A binder for this site on the DUF2470 domain-containing protein from Stackebrandtia has to reconcile two kinds of chemistry. The mostly helical surface offers nonpolar side chains to cover, but they lie among histidines, carboxylates and arginines, which are costly to take out of water without a polar partner. All structures and outcomes described here were predicted by computation, and none was measured in an experiment.

Target sequence: MSNPFTPEVIAAITRHMNHDHGEDTLLICRGVGGHPDATAATMDTFDGDGADFTATVGGSPTTLRIPWSRPLTQRAEVRPEIVRIFHESRAKLGLAD

Starting nanobody: QVQLQESGGGLVQAGGSLRLSCAASAAIFRNYDMGWYRQAPGKERAAAAAAYLGGGTKAADSVKGRFTISRDNAKNTVYLQMNSLKPEDTAVYYCAATELFEEEPEYWGQGTQVTVSS

Numbering runs sequentially along each chain, not by an antibody scheme. Each step mutated the template, meaning the best design up to that point, and was judged against it.

In the starting model, the nanobody's CDR3 supplied most of the nonpolar contact. L100 lay against target M17, H21, R79 and I82, F101 lay against target I13, H16, M17, V78 and R79, and E99 formed a salt bridge with target R79. In CDR2, Y52 touched target H21, L53 rested on target F86, and the G54 backbone hydrogen-bonded to target D24. CDR1 reached target H87 through R30, V83 through N31 and H21 through D33.

## Step 1: E99R

With E99R, predicted affinity increased, and this variant became the template. The CDR3 glutamate had been paired with target R79. The arginine still lay against that residue but put two positive charges close together. Trading a salt bridge for likely repulsion would normally cost something, so the contacts did not explain the gain.

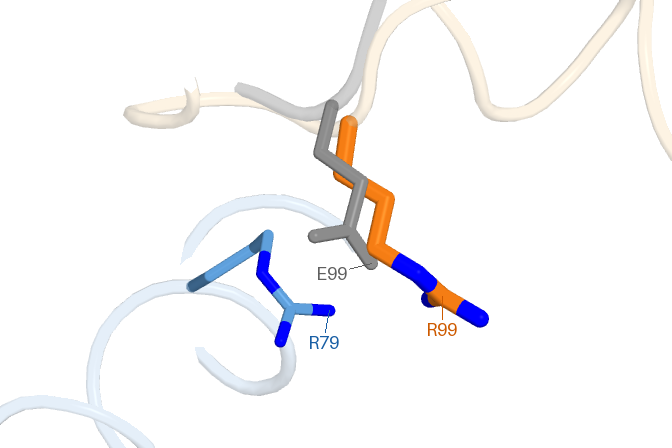
E99R beside target R79, with the old side chain in gray, the new one in orange and the target in blue. These views use one predicted model apiece and draw its polar contacts as dashes; some don't hold up in repeat predictions, and the text doesn't count them.

## Step 2: Y52L/G54S/R99T/L100Q

Y52L/G54S/R99T/L100Q underperformed badly in silico, and the model could no longer place the nanobody reliably. Y52 had covered target D20 and H21, while L100 had sat against target M17 and I82. Putting a polar amide in that nonpolar spot was a plausible cost, though the mutations could not be separated.

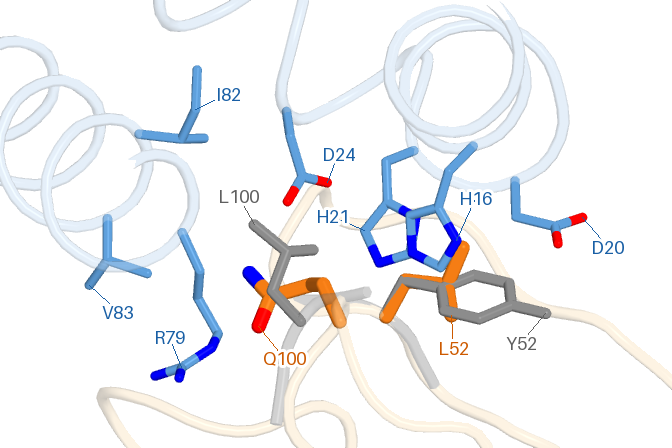
L100Q and Y52L overlaid on the template's pose, near target D20, H21, R79 and I82.

## Step 3: Y52R/G54N/E102R

The calculation strongly disfavored Y52R/G54N/E102R. In CDR2, N54 hydrogen-bonded to target D24 and leaned on target F86, but R52 only grazed target D20 and E23. In CDR3, R102 joined R99 beside the positive target R79. Target H21 also lost its contacts with nanobody D33 and L100. These drawbacks may have outweighed new contacts, including those of L100 with target V83 and F86.

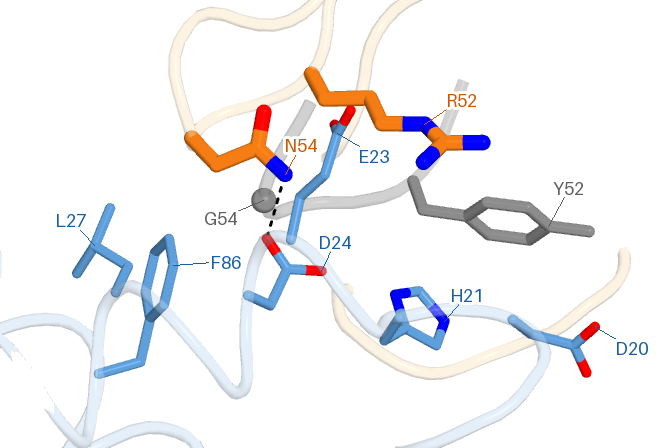
G54N and Y52R near target D20, H21, E23, D24 and F86.

## Step 4: G54N/E103P

Predicted affinity decreased with G54N/E103P. N54 again bonded to target D24, while P103, replacing a glutamate with no lasting contact, brushed target H16 and R79. The nanobody shifted, bringing L100 onto target V83 and F86 but breaking the hydrogen bonds from R30 to target H87 and from D33 to target H21. The gains apparently did not repay the losses in CDR1.

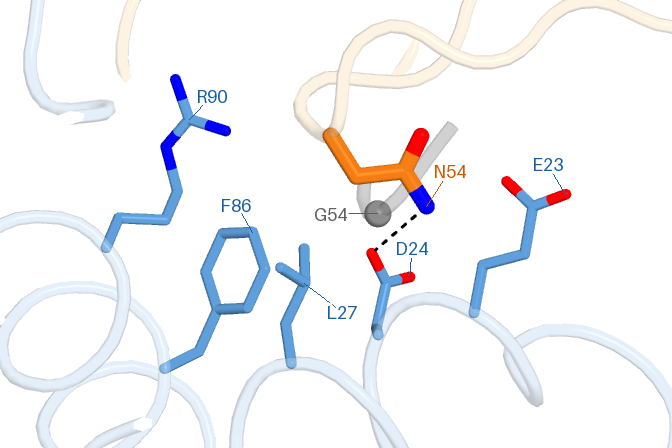
G54N among target E23, D24, L27, F86 and R90.

## Step 5: Y52R/L53A/E102R/E103P

Y52R/L53A/E102R/E103P outperformed the template in silico and replaced it. R52 hydrogen-bonded to the backbone of target D20, and the backbone of R102 bonded to target H16. A53 gave up the leucine's contact with target F86. In a shifted pose, L100 reached target V83 and F86 and the G54 backbone bonded to target R90, although CDR1 lost hydrogen bonds to target H87 and H21.

Three of these mutations had appeared in losing variants. Only L53A was new, so the smaller side chain may have allowed a better seating, but it was never tested alone.

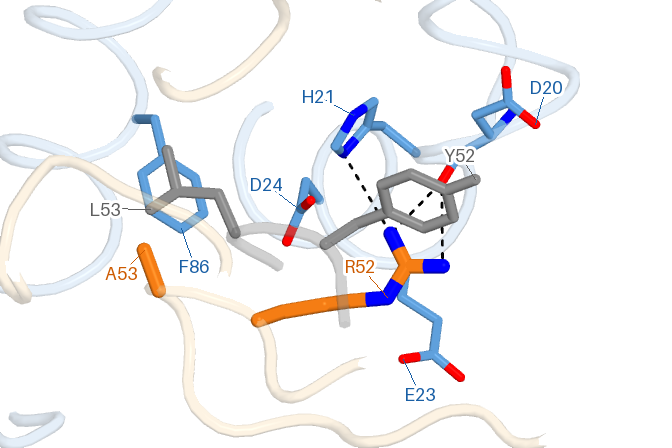
Y52R and L53A near target D20, H21, E23, D24 and F86.

## Step 6: R52Y/G56L/R102K

R52Y/G56L/R102K lowered predicted affinity sharply and left no dependable pose. The mutations removed the arginine bonded to target D20, put a leucine where G56 had skirted the acidic target E23, and changed the residue whose backbone met target H16. Tyrosine at 52 had been compatible with the earlier pose, so any cost there probably depended on context.

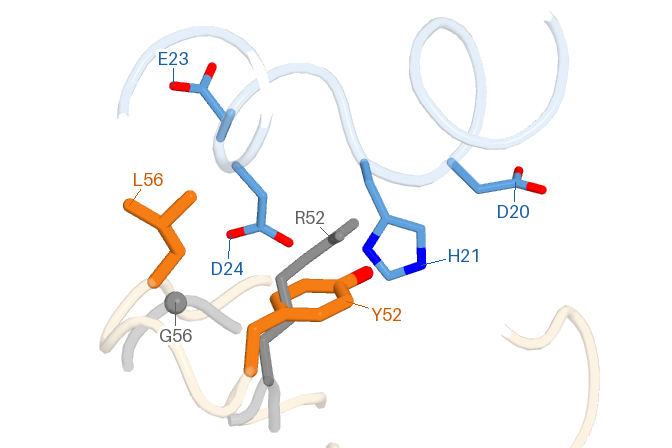
R52Y and G56L near target D20, H21, E23 and D24.

## Step 7: G54N/R99E

G54N/R99E was favored by the calculation, and both mutations were carried forward. N54 kept the backbone bond to target R90, added a hydrogen bond to target D24, and lay against D24 and target F86. R99 had no longer made steady contact, whereas E99 restored the salt bridge with target R79. Nearby, the backbone bond to R79 passed from F101 to L100, and R52 traded its bond to target D20 for a salt bridge with target E23.

G54N had twice been part of a loss when nanobody position 53 was leucine. The alanine may have made room for it, although the other differences could equally have mattered.

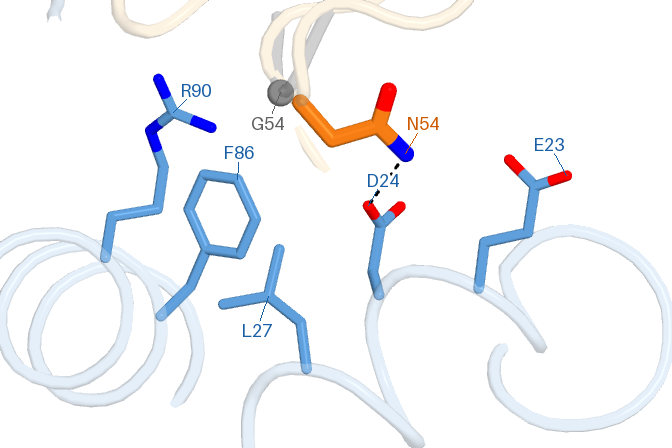
G54N with target D24, F86 and R90 and their neighbors E23 and L27.

## Step 8: R52G/G55S/L100R/R102S

R52G/G55S/L100R/R102S fell far below the template in silico, with no trustworthy placement. Glycine at 52 could not keep the salt bridge to target E23, and serine at 102 could not reach as far along target R79. L100R brought a charge to the nonpolar target V83 and F86, close to the positive R79, which made it a natural suspect.

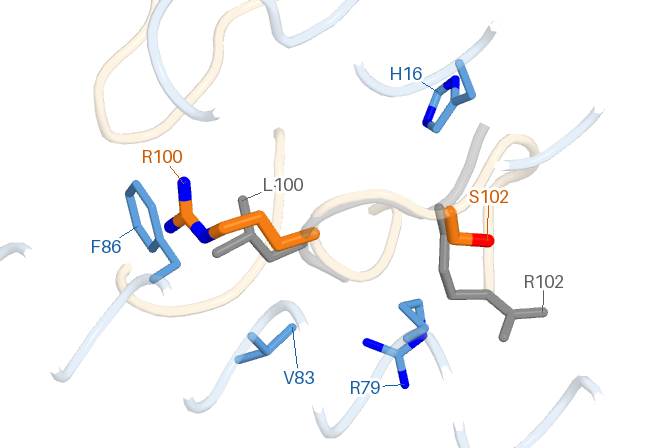
L100R and R102S near target H16, R79, V83 and F86.

## Step 9: D33F/A53T

With D33F/A53T, predicted affinity dropped steeply and the pose became uncertain. D33 in CDR1 had only brushed target H21, and A53 in CDR2 had only brushed target F86 and R90, so little direct contact was at stake. Both replacements were larger, which suggested crowding or a change in loop shape.

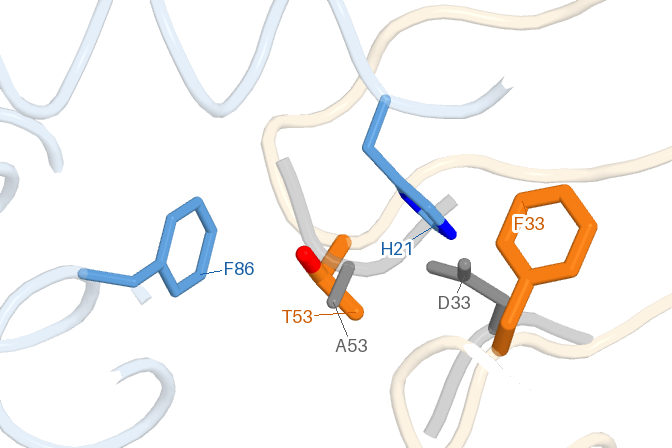
A53T and D33F overlaid on the template's pose, near target H21 and F86.

## Step 10: R30N/N31Q/R52E/F101W

R30N/N31Q/R52E/F101W was heavily disfavored by the calculation, which found no convincing complex. R30 and N31 had both bonded to target H87, and R30 had also paired with target D97. R52E turned attraction to target E23 into likely repulsion. F101 was by now surrounded by target M17, H21, D24, R79, I82, V83 and F86, where tryptophan may not have fitted.

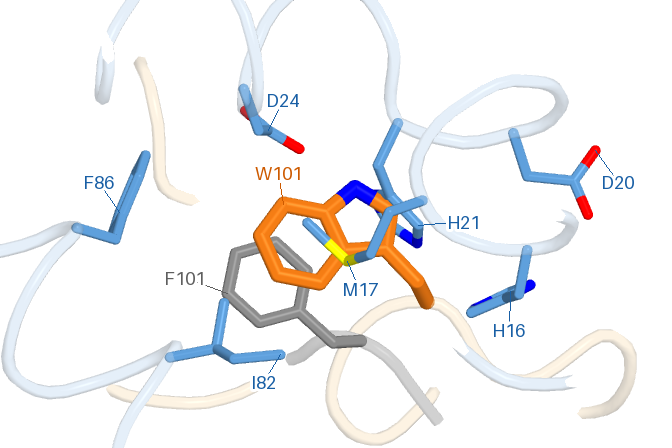
F101W overlaid on the template's pose, among target M17, H21, D24, I82 and F86.

## Step 11: N54D/G55R/L100I/F101Y

A large decrease in predicted affinity followed N54D/G55R/L100I/F101Y, and no clear pose emerged. Unlike asparagine, aspartate at 54 would normally have no side-chain hydrogen to donate to target D24 and would repel it. G55R added positive charge near target R90. Even the conservative CDR3 mutations could have mattered, since they moved a branch and added a hydroxyl in the most closely fitted region.

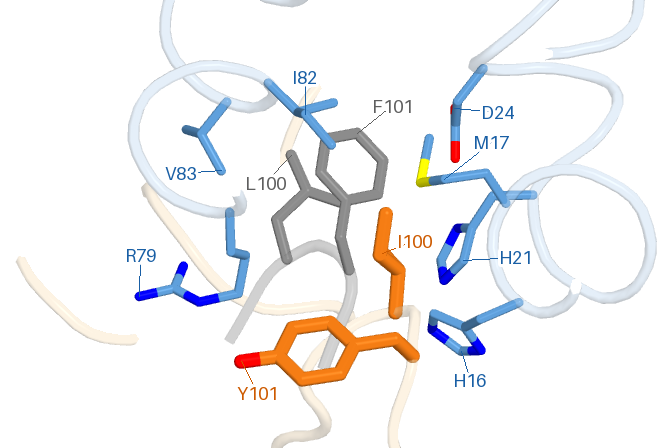
F101Y and L100I overlaid on the template's pose, near target M17, H21, R79, I82 and V83.

## Step 12: R30I

R30I alone underperformed by a wide margin in silico and left the placement unresolved. The CDR1 arginine had lain on target H87, hydrogen-bonded to it and formed a salt bridge with target D97. Isoleucine offered that polar edge a branched, nonpolar side chain instead. The result did not show whether losing arginine or introducing isoleucine did the damage.

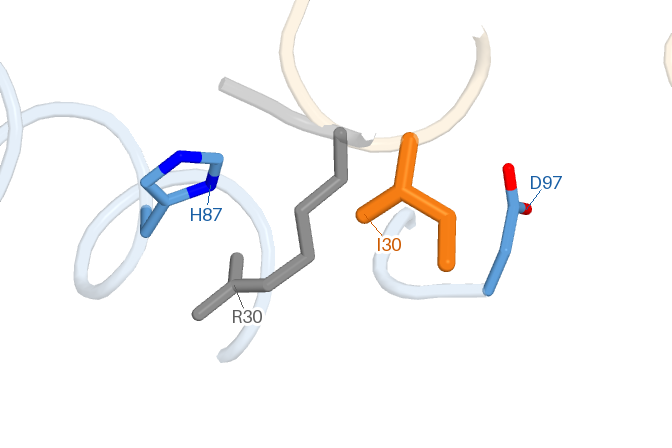
R30I beside target H87 and D97.

## Step 13: R52P/F101Y

The calculation weighed heavily against R52P/F101Y and settled on no reliable pose. Proline removed the salt bridge to target E23 and would have constrained the CDR2 backbone. Tyrosine added a hydroxyl to a ring enclosed partly by the nonpolar target M17, I82 and V83. As in step 11, its effect could not be isolated.

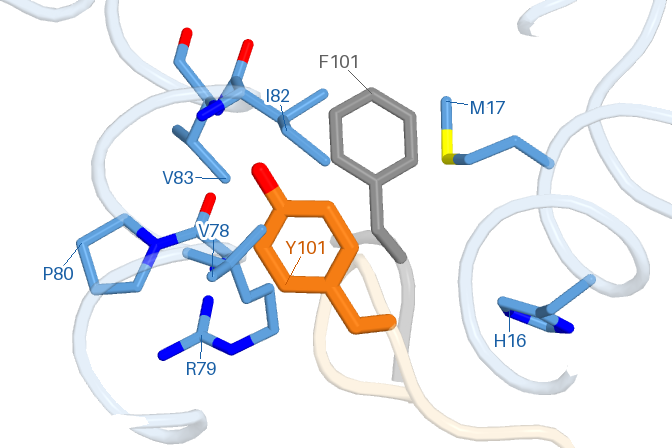
F101Y overlaid on the template's pose, near target H16, M17, R79, I82 and V83.

## Step 14: R52Y/A53L/N54G/R102E

For R52Y/A53L/N54G/R102E, predicted affinity decreased greatly, and the model lost confidence in the complex. These reversions recreated the starting nanobody except for P103. They removed the side chains that had engaged target E23, D24 and R79, and restored bulk near target F86. The proline was evidently not enough to sustain the improvement on its own.

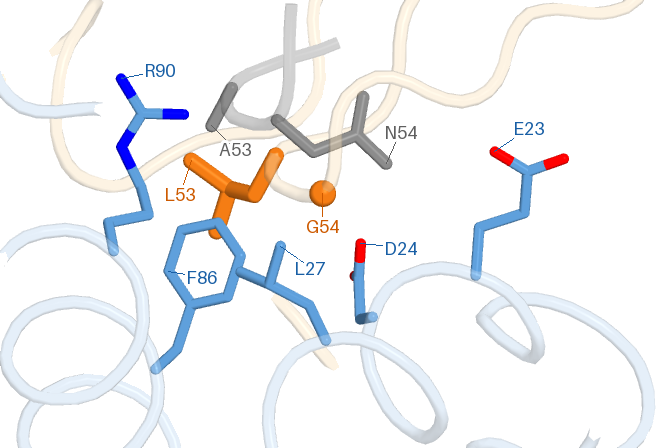
N54G and A53L near target E23, D24, F86 and R90.

## Step 15: R30S/Y32L/G56S

R30S/Y32L/G56S outperformed the template in silico and took its place. S56 gained a hydrogen bond to target E23, while R52 left that glutamate and returned to the backbone of target D20. E99 stopped resting against target R79, and position 32 had no lasting target contact before or after.

S30 only grazed target H87 and D97, so the arginine's contacts were dispensable in this combination. The loss in step 12 may therefore have reflected a poor fit for isoleucine, unless the accompanying mutations compensated here.

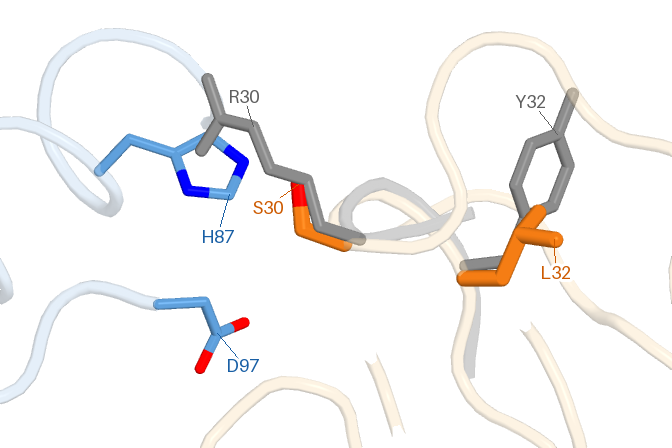
R30S and Y32L, shown with target H87 and D97.

## Step 16: L100W/F101Q/R102E

L100W/F101Q/R102E was strongly disfavored by the calculation and could not be placed with confidence. Tryptophan demanded more space against target V83 and F86, while glutamine replaced the enclosed phenyl ring with a polar group. Glutamate at 102 could in principle have complemented target R79, but any such benefit did not rescue the variant.

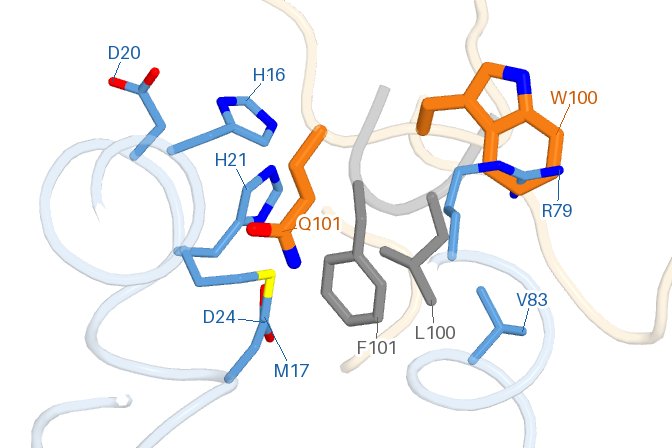
F101Q and L100W overlaid on the template's pose, near target M17, H21, D24, R79 and V83.

## Step 17: N31Y/L100Y/R102H

Predicted affinity fell a long way with N31Y/L100Y/R102H, and the pose was unreliable. The mutations removed the amide bonded to target H87, enlarged the side chain on target V83 and F86, and shortened the one along target R79. Three new rings may have been more than this surface could accommodate.

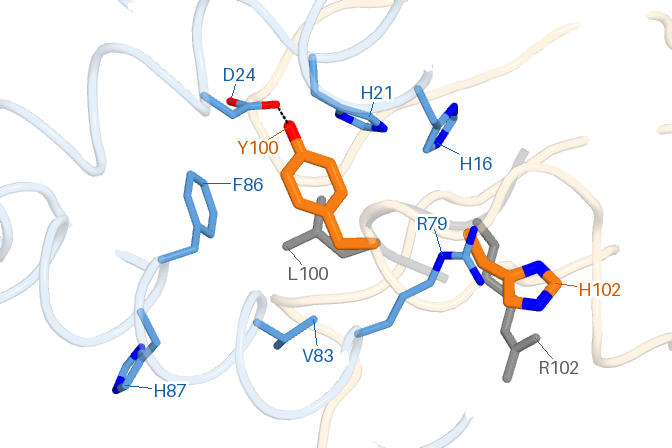
L100Y and R102H near target H16, R79, V83 and F86.

## Step 18: N31V/D33S/F101V/R102W

N31V/D33S/F101V/R102W underperformed severely in silico, without a credible pose. Valine at 31 had no side-chain group to bond with target H87, and valine at 101 was probably too short to span the space from target M17 to F86. Changes beside target H21 and R79, at nanobody positions 33 and 102, may have added to the loss.

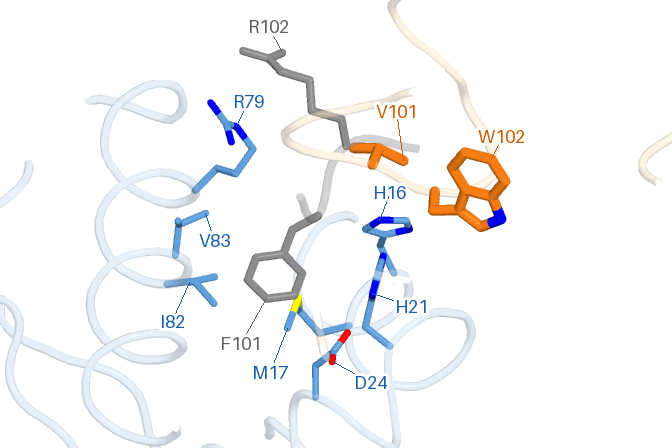
F101V and R102W overlaid on the template's pose, near target H16, M17, R79, I82 and V83.

## What the target asked of a binder

The best design came from step 15 and carried R30S/Y32L/Y52R/L53A/G54N/G56S/E102R/E103P. It far outperformed the starting nanobody in silico, with a confidently modelled interface.

Final nanobody: QVQLQESGGGLVQAGGSLRLSCAASAAIFSNLDMGWYRQAPGKERAAAAAARANGSTKAADSVKGRFTISRDNAKNTVYLQMNSLKPEDTAVYYCAATELFRPEPEYWGQGTQVTVSS

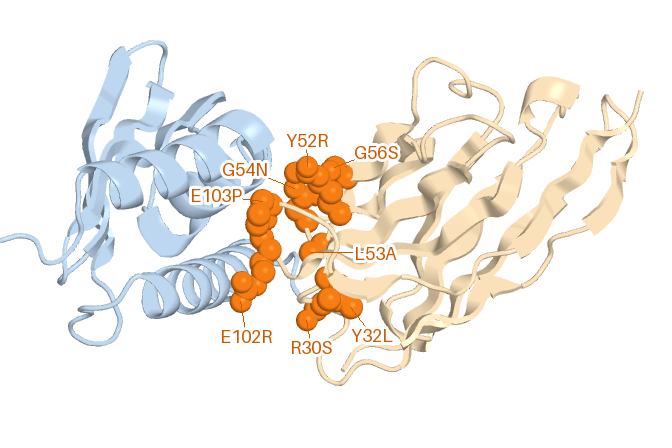
The final complex, with the target in pale blue, the nanobody in pale orange and side chains that differ from the start as orange spheres.

The predictions favored a nonpolar center in CDR3, with leucine at 100 on target V83 and F86, and phenylalanine at 101 among target M17, H21, I82, V83 and F86. Backbone hydrogen bonds from nanobody residues 100 to 102 held this loop to target R79 and H16. Every variant that altered 100 or 101 did much worse, though each carried other mutations too.

Around that center, the predictions favored hydrogen-bonding side chains. In CDR2, R52 met target D20 and H21, S56 met target E23, and N54 met target D24 while its backbone reached target R90. This arrangement came with a small alanine at 53. At the other edge, nanobody N31 bonded to target H87 and framework N73 to target D97. Charge pairing alone was a poor guide, since R102 remained beside target R79.

The calculations argued for avoiding isoleucine at nanobody position 30 and, less directly, for avoiding polar or resized side chains at 100 and 101, extra bulk at 33 and 53, and acidic residues at 52 and 54, which faced the target's own carboxylates.